How can a small helical protein cover a surface where greasy side chains lie close to charged ones? Burying nonpolar groups is generally favorable, but a charge that loses its water needs a partner in return. The surface here belongs to an ArsR family DNA-binding transcriptional regulator from Pseudomonadota.

Target sequence: MSIQLIFEALASPVRRKILAYVAHHEMNAGDIAARFDMSKPSISQHLQLLEHAGLVASEKRGKYVYYRQVSDTLANSLTGFVQDICPIGAPLRRESAENARKAQEKDGGAASDQGSDINTPDQPPPNRG

Starting binder, a two-helix miniprotein: SNAEKKALKKLRKEIKKNLKHAYGREFLQSYIKEKLQNVLADMEANGEDEEAIKQILKNALAQIKQDLKQTEAEIAFLQAELAETEAEIAAA

In silico complex, binder last:
């Protein structure tokens, strides 16, 4: 499900009101058009945008197509997308670079450092060193 | 030394990679924040009272604001690490 499609669907006050209205009711396009005092073709275009975004679902029953809100889809989609944007990335591997720097100082001078005893007070350590 | 400078340049490359990813997250988080704010502002301007939709959008907005603040702090940290690493390369 595309987050861009969700925001395009929610950009219209008419589509927000349709979505809220069908939260607890199944309605055909004619019934919705009558409630909003709009033509059926205009309402059908709005319903198609809502369905394309995954916010409503349709089912043909006899000669009519009925629409209903897909339960919790808006909340679940926004939550899922926000979580996917902010995966915790790999920690910075500064500890590995500091170890290489210390090893080089040891090679260059070898003086006071016994490699294994050198701990730099850490910023939060990398996930893997 | 050459080995120290090589290690620092590898660290610099890692920091730049992490910054690129963090900037990408910041951009997308800012896009989502702006879109949520725009829909909520439009609902208020039109006097809409769809409270379930408003609450869903407000909850998402609160979360994305927190996440963006965290990403901005990460960027600031990485920028400071980059500046320190650049200075160490110049001194090596």

All structures and binding outcomes here come from computer modelling, and none is an experimental measurement. Each mutant is made from, and compared with, the best design so far.

Q: What does I15L do in the binder's first helix?

A: It is predicted to be harmless but no improvement, and is not kept. Binder Ile15 only grazes target Leu92, and leucine, its isomer, finds no lasting contact as the binder moves a little. There seems to be little to lose here.

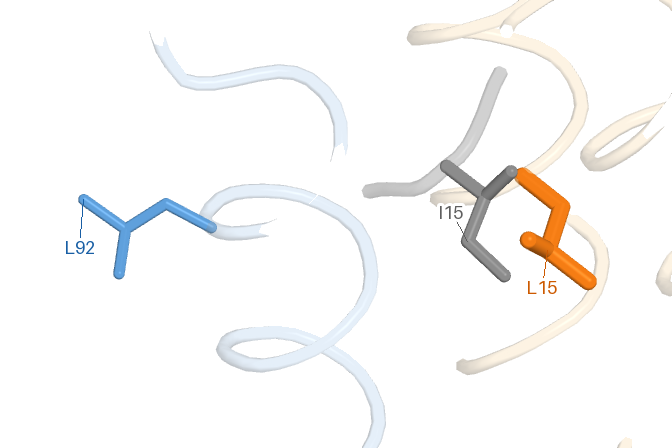
I15L beside target Leu92, with the old side chain gray, the new one orange and target residues blue, as in all the close-ups. Each close-up shows one of several predicted models, with close polar atoms joined by dashes; the text counts only contacts that most of the models share.

Q: How does the pair K35E and Q66K fare?

A: This mutant is more likely to bind, by the model, and both mutations are carried forward. Binder Glu35 rests against target Phe7 as the lysine did, while position 66, in the second helix, has no lasting target contact either way. The binder resettles, gaining contacts with target Ala97 and Leu92 and giving up others. Neither mutation can be credited alone.

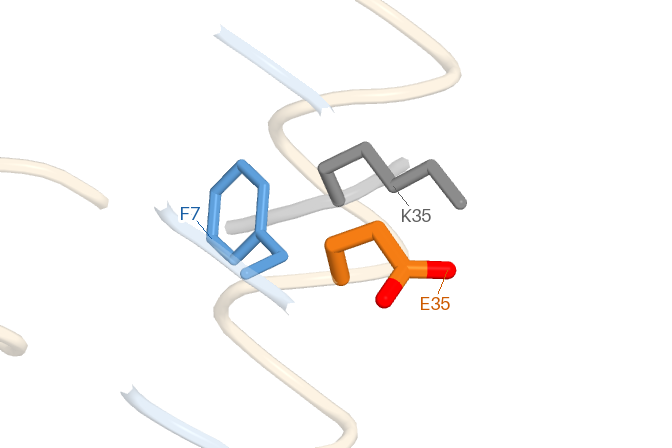
K35E next to target Phe7.

Q: What follows from L57E with F77M, both in the second helix?

A: The mutant is predicted to bind far more weakly. Binder Leu57 brushes target Leu10 and Leu74, and Phe77 lies against target Pro125; neither replacement holds a contact. A charge beside nonpolar residues is a plausible cost, though the lost aromatic ring may also matter.

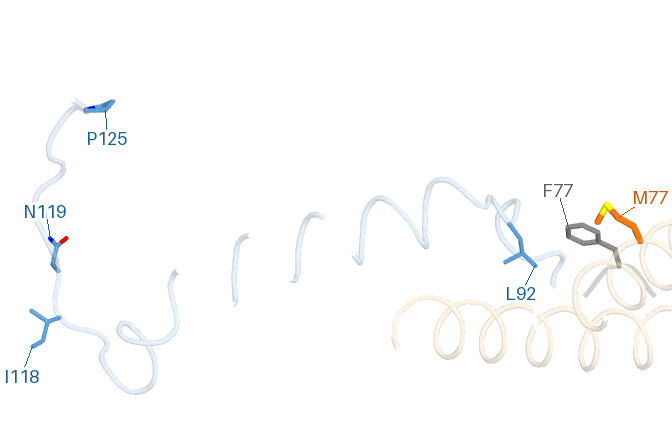
F77M with target Leu92, Ile118, Asn119 and Pro125.

Q: What happens with L28F?

A: The calculation disfavors it. Binder Leu28 sits against target Val82 and Ile85, whereas phenylalanine meets target Phe81 and Ile85. The binder moves, and despite new contacts elsewhere, its Arg25 loses a hydrogen bond to the backbone of target Cys86. The larger ring probably displaces its neighbors.

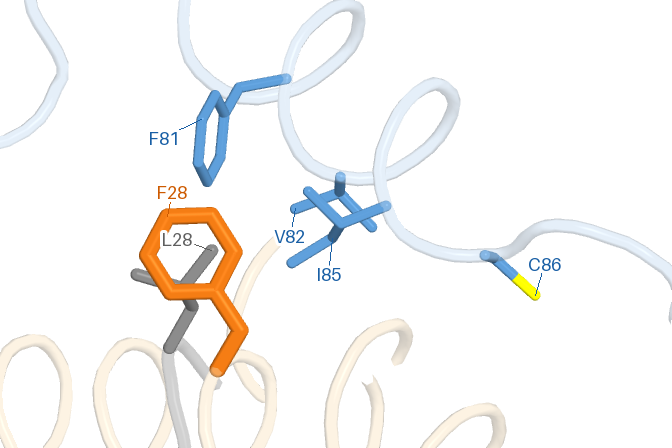
L28F among target Phe81, Val82, Ile85 and Cys86.

Q: How do V39K and E81D affect the design?

A: They are predicted to be very harmful, and the model can no longer place the binder reliably. Beforehand, binder Val39 touches target Arg16, and Glu81 forms a salt bridge with target Arg94. Lysine could be repelled by the first arginine, and the shorter aspartate could fall short of the second.

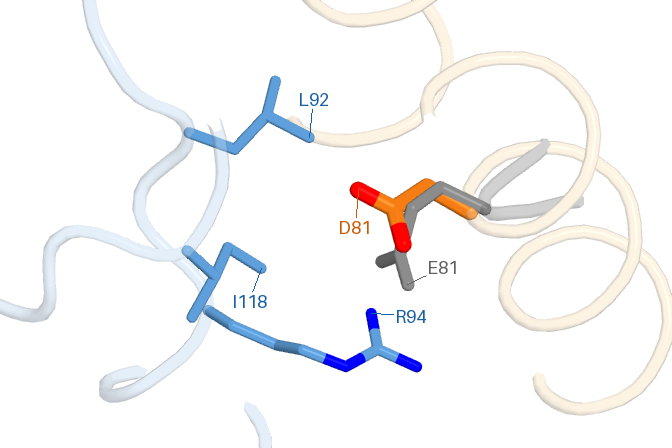
E81D laid onto the earlier design's pose, with target Leu92, Arg94 and Ile118.

Q: What is the effect of E48R plus D67E?

A: By the model, this mutant is less likely to bind. Binder Glu48, in the loop between the helices, touches target Pro13 and pairs with target Arg16; arginine there merely skims target Lys17. Binder Asp67 hydrogen-bonds to target Thr79, while the longer glutamate only leans on it. Either lost polar interaction could explain the decline.

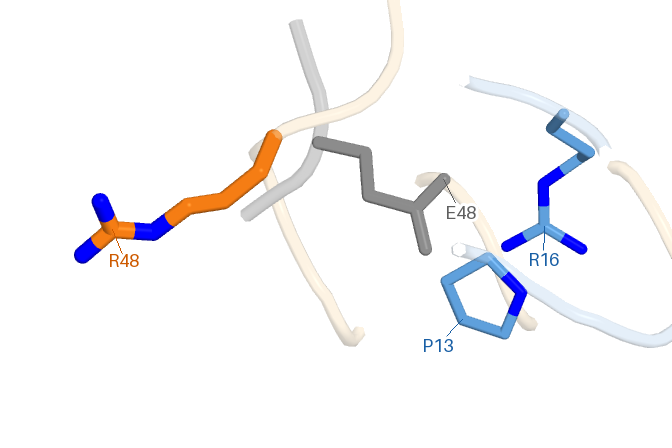
E48R near target Pro13 and Arg16.

Q: Where do E14L and E35Y lead?

A: The calculation strongly disfavors them. Binder position 14 loosens its contact with target Leu92. Tyr35 keeps the glutamate's contact with target Phe7 and adds a hydrogen bond to its backbone, but the binder adopts a different arrangement. An extra bond evidently does not guarantee a better complex.

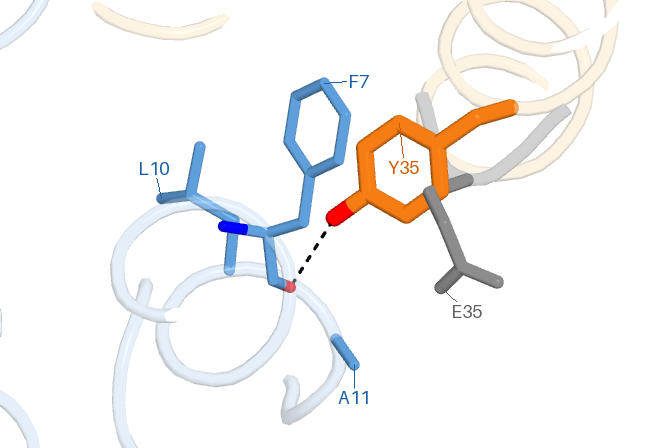
E35Y with target Phe7, Leu10 and Ala11.

Q: What about S1F combined with L36F?

A: Predicted binding is much weaker, and no dependable placement emerges. In the parent, binder Ser1 hydrogen-bonds to target Gln104, and Leu36 nestles against target Phe7. Phenylalanine removes a hydroxyl at the first site and may crowd the second; the two effects cannot be separated.

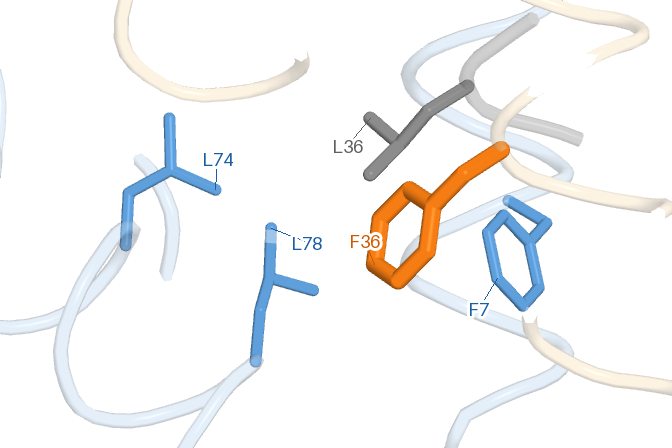
L36F with target Phe7, Leu74 and Leu78.

Q: What does I53V do near the start of the second helix?

A: It is predicted to be helpful and joins the best design so far. Binder Val53 keeps isoleucine's contacts with target Leu19 and Ala20 and adds target Arg16, although binder Glu50 lets go of target Lys17. Being one carbon smaller, valine may let the helix sit more snugly while staying nonpolar.

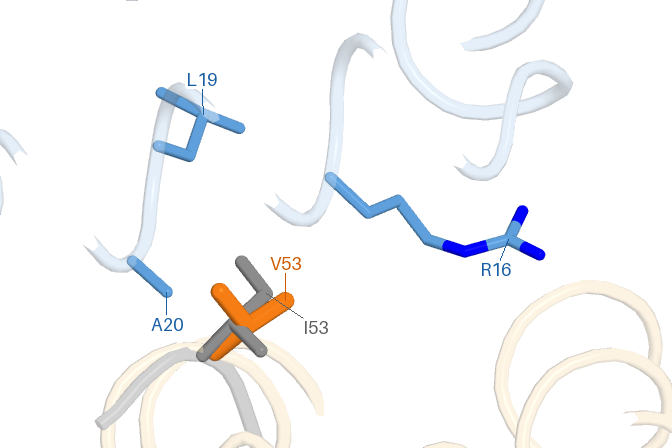
I53V beside target Arg16, Leu19 and Ala20.

Q: How does the model judge R25V with L28Y?

A: This mutant is far less likely to bind, by the model. Binder Arg25 lies along target Val82, Cys86 and Ile88 and hydrogen-bonds to the backbone of target Cys86 and Pro87. Valine cannot donate such bonds and touches only target Ile85. Binder Tyr28 trades target Val82 and Ile85 for Phe81 as the binder moves, echoing the earlier aromatic substitution there. Both changes plausibly contribute.

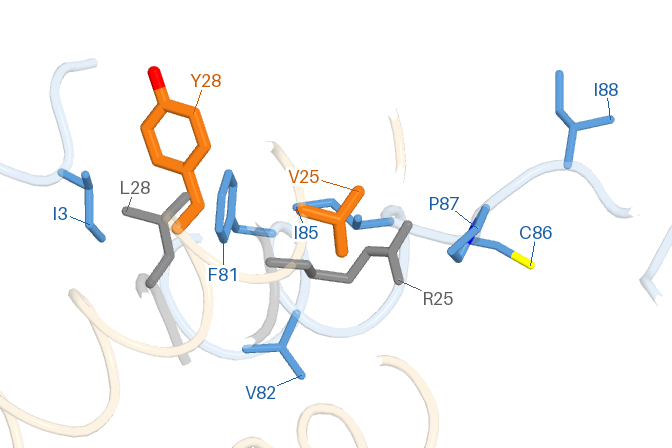
R25V and L28Y with target Ile3, Phe81, Val82, Ile85, Cys86, Pro87 and Ile88.

Q: What comes of the charge reversals E14K and E48K?

A: Together they are predicted to be very harmful. Binder position 14 stays at the fringe of the target loop around Leu92. Binder Lys48 loses the contact with target Pro13 and the salt bridge to target Arg16, which pairs with binder Glu50 instead. As with E48R, a positive charge seems ill suited here, though neither mutation is tested alone.

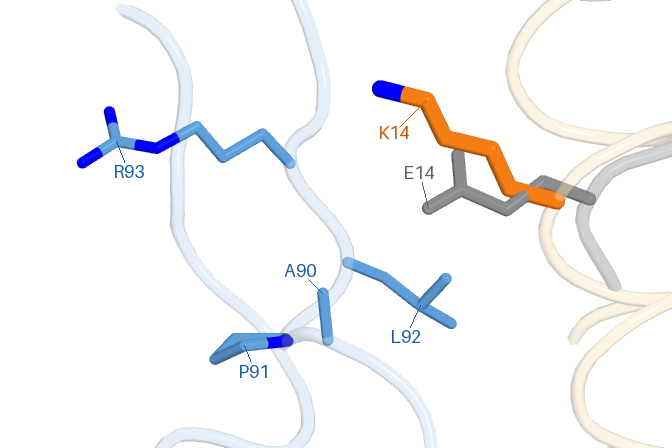
E14K near target Ala90, Pro91, Leu92 and Arg93.

Q: What does L36H do?

A: The calculation strongly disfavors it and finds no trustworthy bound arrangement. Binder Leu36 fits against target Phe7 and Leu78. Histidine brings polar nitrogens and a flat ring to this greasy patch, which likely suits neither. As a lone mutation, it shows directly how sensitive the position is.

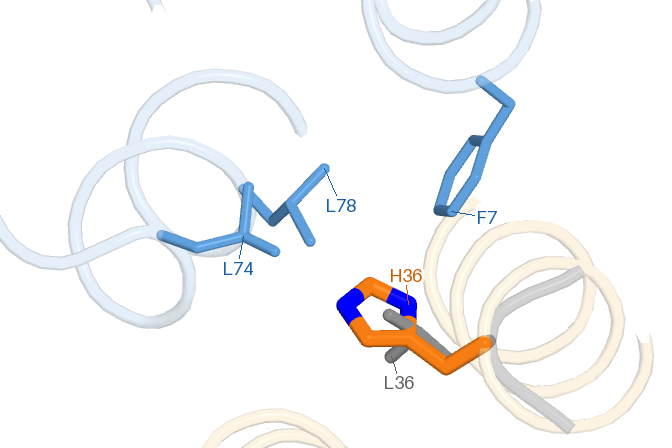
L36H laid onto the earlier design's pose, with target Phe7, Leu74 and Leu78.

Q: And L36H together with F77G?

A: The mutant is predicted to bind far more weakly, again without a reliable placement. Binder Phe77 has only glanced off target Leu92, and glycine tends to loosen helices. But replacing binder Leu36 with histidine is already enough for this outcome, so little can be learned about position 77.

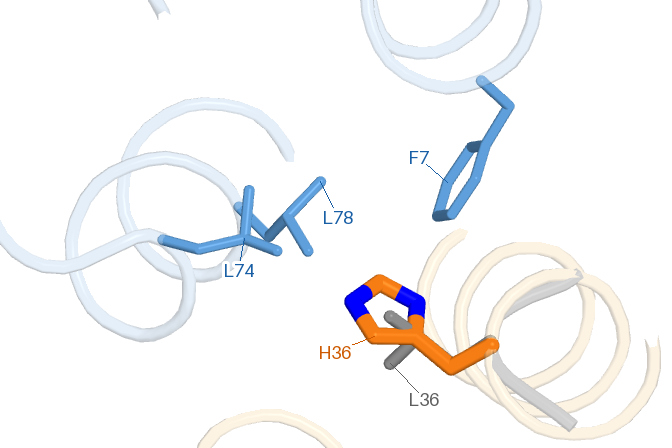
L36H from the double mutant, laid onto the earlier design's pose, with target Phe7, Leu74 and Leu78.

Q: What results from the neighboring mutations E35F and L36V?

A: Binding becomes much less likely, by the model. Binder Phe35 keeps target Phe7 and adds target Leu10, but Val36 loses leucine's hold on target Phe7 and Leu78. Valine is probably too short. Taken with the other substitutions, this suggests that position 36 needs leucine's shape as well as its nonpolar character.

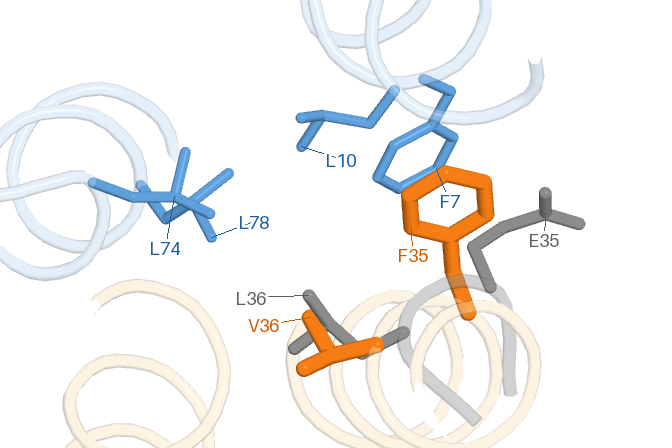
E35F and L36V with target Phe7, Leu10, Leu74 and Leu78.

Q: How do L11D and E14L fare together?

A: They are predicted to be harmless, with no real gain, and are not kept. Binder Leu11 touches target Leu92 and Arg94, whereas aspartate forms a salt bridge with target Arg93. Binder Leu14 now settles against target Leu92, so the residues appear to swap roles. E14L is tolerable in this setting, which casts suspicion on E35Y in their earlier pairing without proving it responsible.

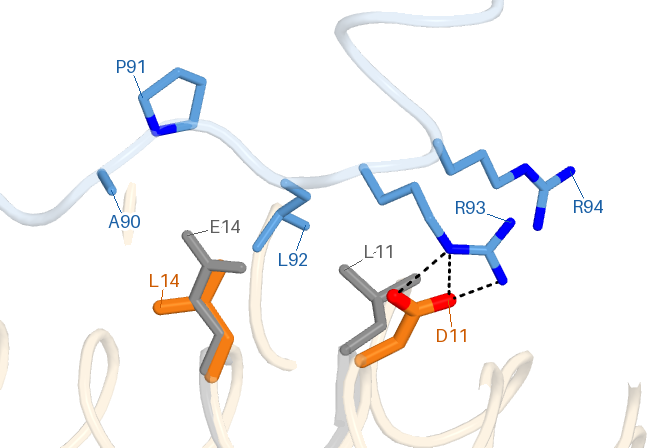
L11D and E14L beside target Ala90, Pro91, Leu92, Arg93 and Arg94.

Q: What is the outcome of A60I?

A: It is predicted to be very harmful. Binder Ile60 touches target Leu74 and Ala75 just as alanine does, but nearby contacts vanish: binder Val53 leaves target Arg16, Ile56 leaves target Leu74, and Gln63 leaves target Ala75. The bulkier side chain probably props the second helix away from the target.

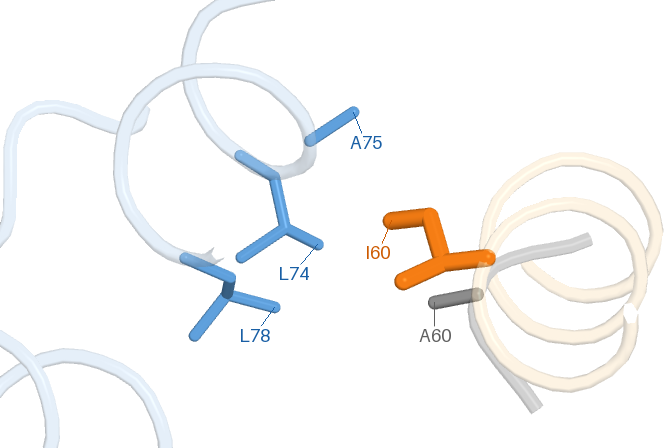
A60I with target Leu74, Ala75 and Leu78.

Q: What do E35D and D67M bring?

A: The pair is strongly disfavored by the calculation. Binder Asp35 still touches target Phe7. Binder Met67 gives up aspartate's hydrogen bond to target Thr79 for nonpolar contact with target Leu78 and Val82, and the first helix loses touch with target Ile3. The missing bond may matter, as may aspartate's shorter reach and poorer helix preference at position 35.

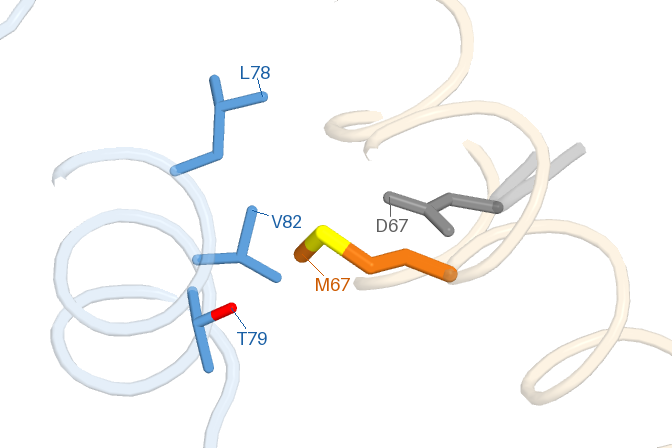
D67M with target Leu78, Thr79 and Val82.

Q: What happens when Q29Y accompanies D67N?

A: The mutant is predicted to bind more tightly, and both mutations are kept. Binder Tyr29 lies against target Val82 as glutamine did, with a broader nonpolar face. Asn67 preserves the hydrogen bond to target Thr79 while shedding a charge, and binder His21 gains contact with target Cys86. Either mutation could supply the benefit.

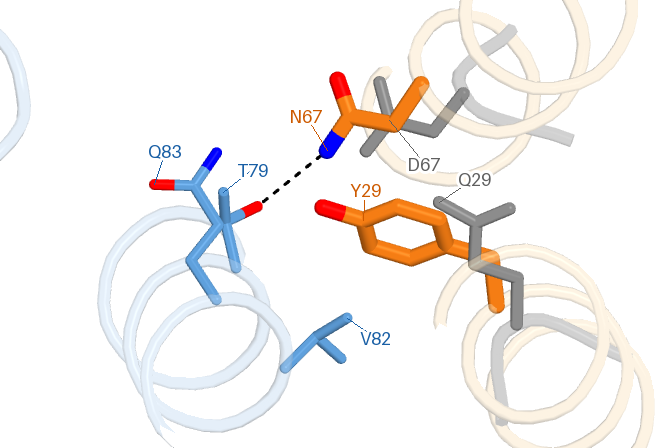
Q29Y and D67N with target Thr79, Val82 and Gln83.

The best design overall carries Q29Y, K35E, I53V, Q66K and D67N. By the model, it is far more likely to bind than the starting design, and its interface is predicted with confidence.

Final sequence: SNAEKKALKKLRKEIKKNLKHAYGREFLYSYIKEELQNVLADMEANGEDEEAVKQILKNALAQIKKNLKQTEAEIAFLQAELAETEAEIAAA

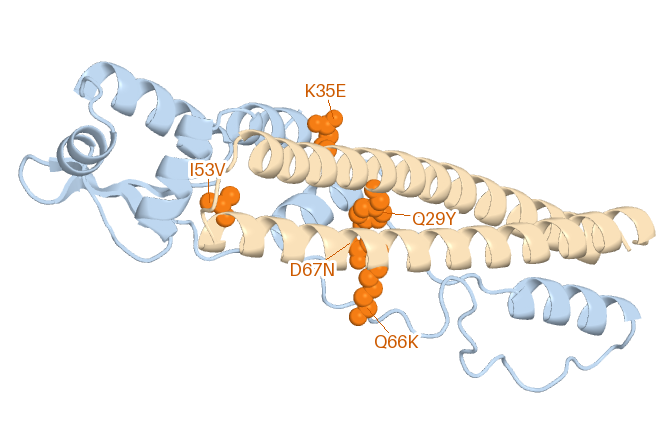
The whole final complex, with the target pale blue, the binder pale orange and side chains that differ from the start as orange spheres.

On this target, the predictions favor a closely fitted nonpolar center. Binder Leu36 belongs against target Phe7, with Ile32 alongside, and Leu28 against target Val82 and Ile85. Small side chains suit the second helix: valine at binder position 53, facing target Leu19 and Ala20, and alanine at 60, facing target Leu74 and Ala75.

Around that center, they favor matched polar partners, though this evidence comes largely from paired mutations and modelled contacts. Acidic binder residues at 42 and 48 meet target Arg16, and those at 81 and 88 meet target Arg94. Binder Arg25 bonds to the backbone of target Cys86 and Pro87, and a short polar side chain at 67 bonds to target Thr79. Binder Glu35 and Tyr29 each belong to a favored pair, while positions 11, 14 and 15 allow some variation.

The calculations argue against aromatic rings at binder position 28, extra bulk at 60 and replacing leucine at 36. Less certainly, they warn against positive charges facing target Arg16 and against giving up the hydrogen bonds at binder positions 25 and 67.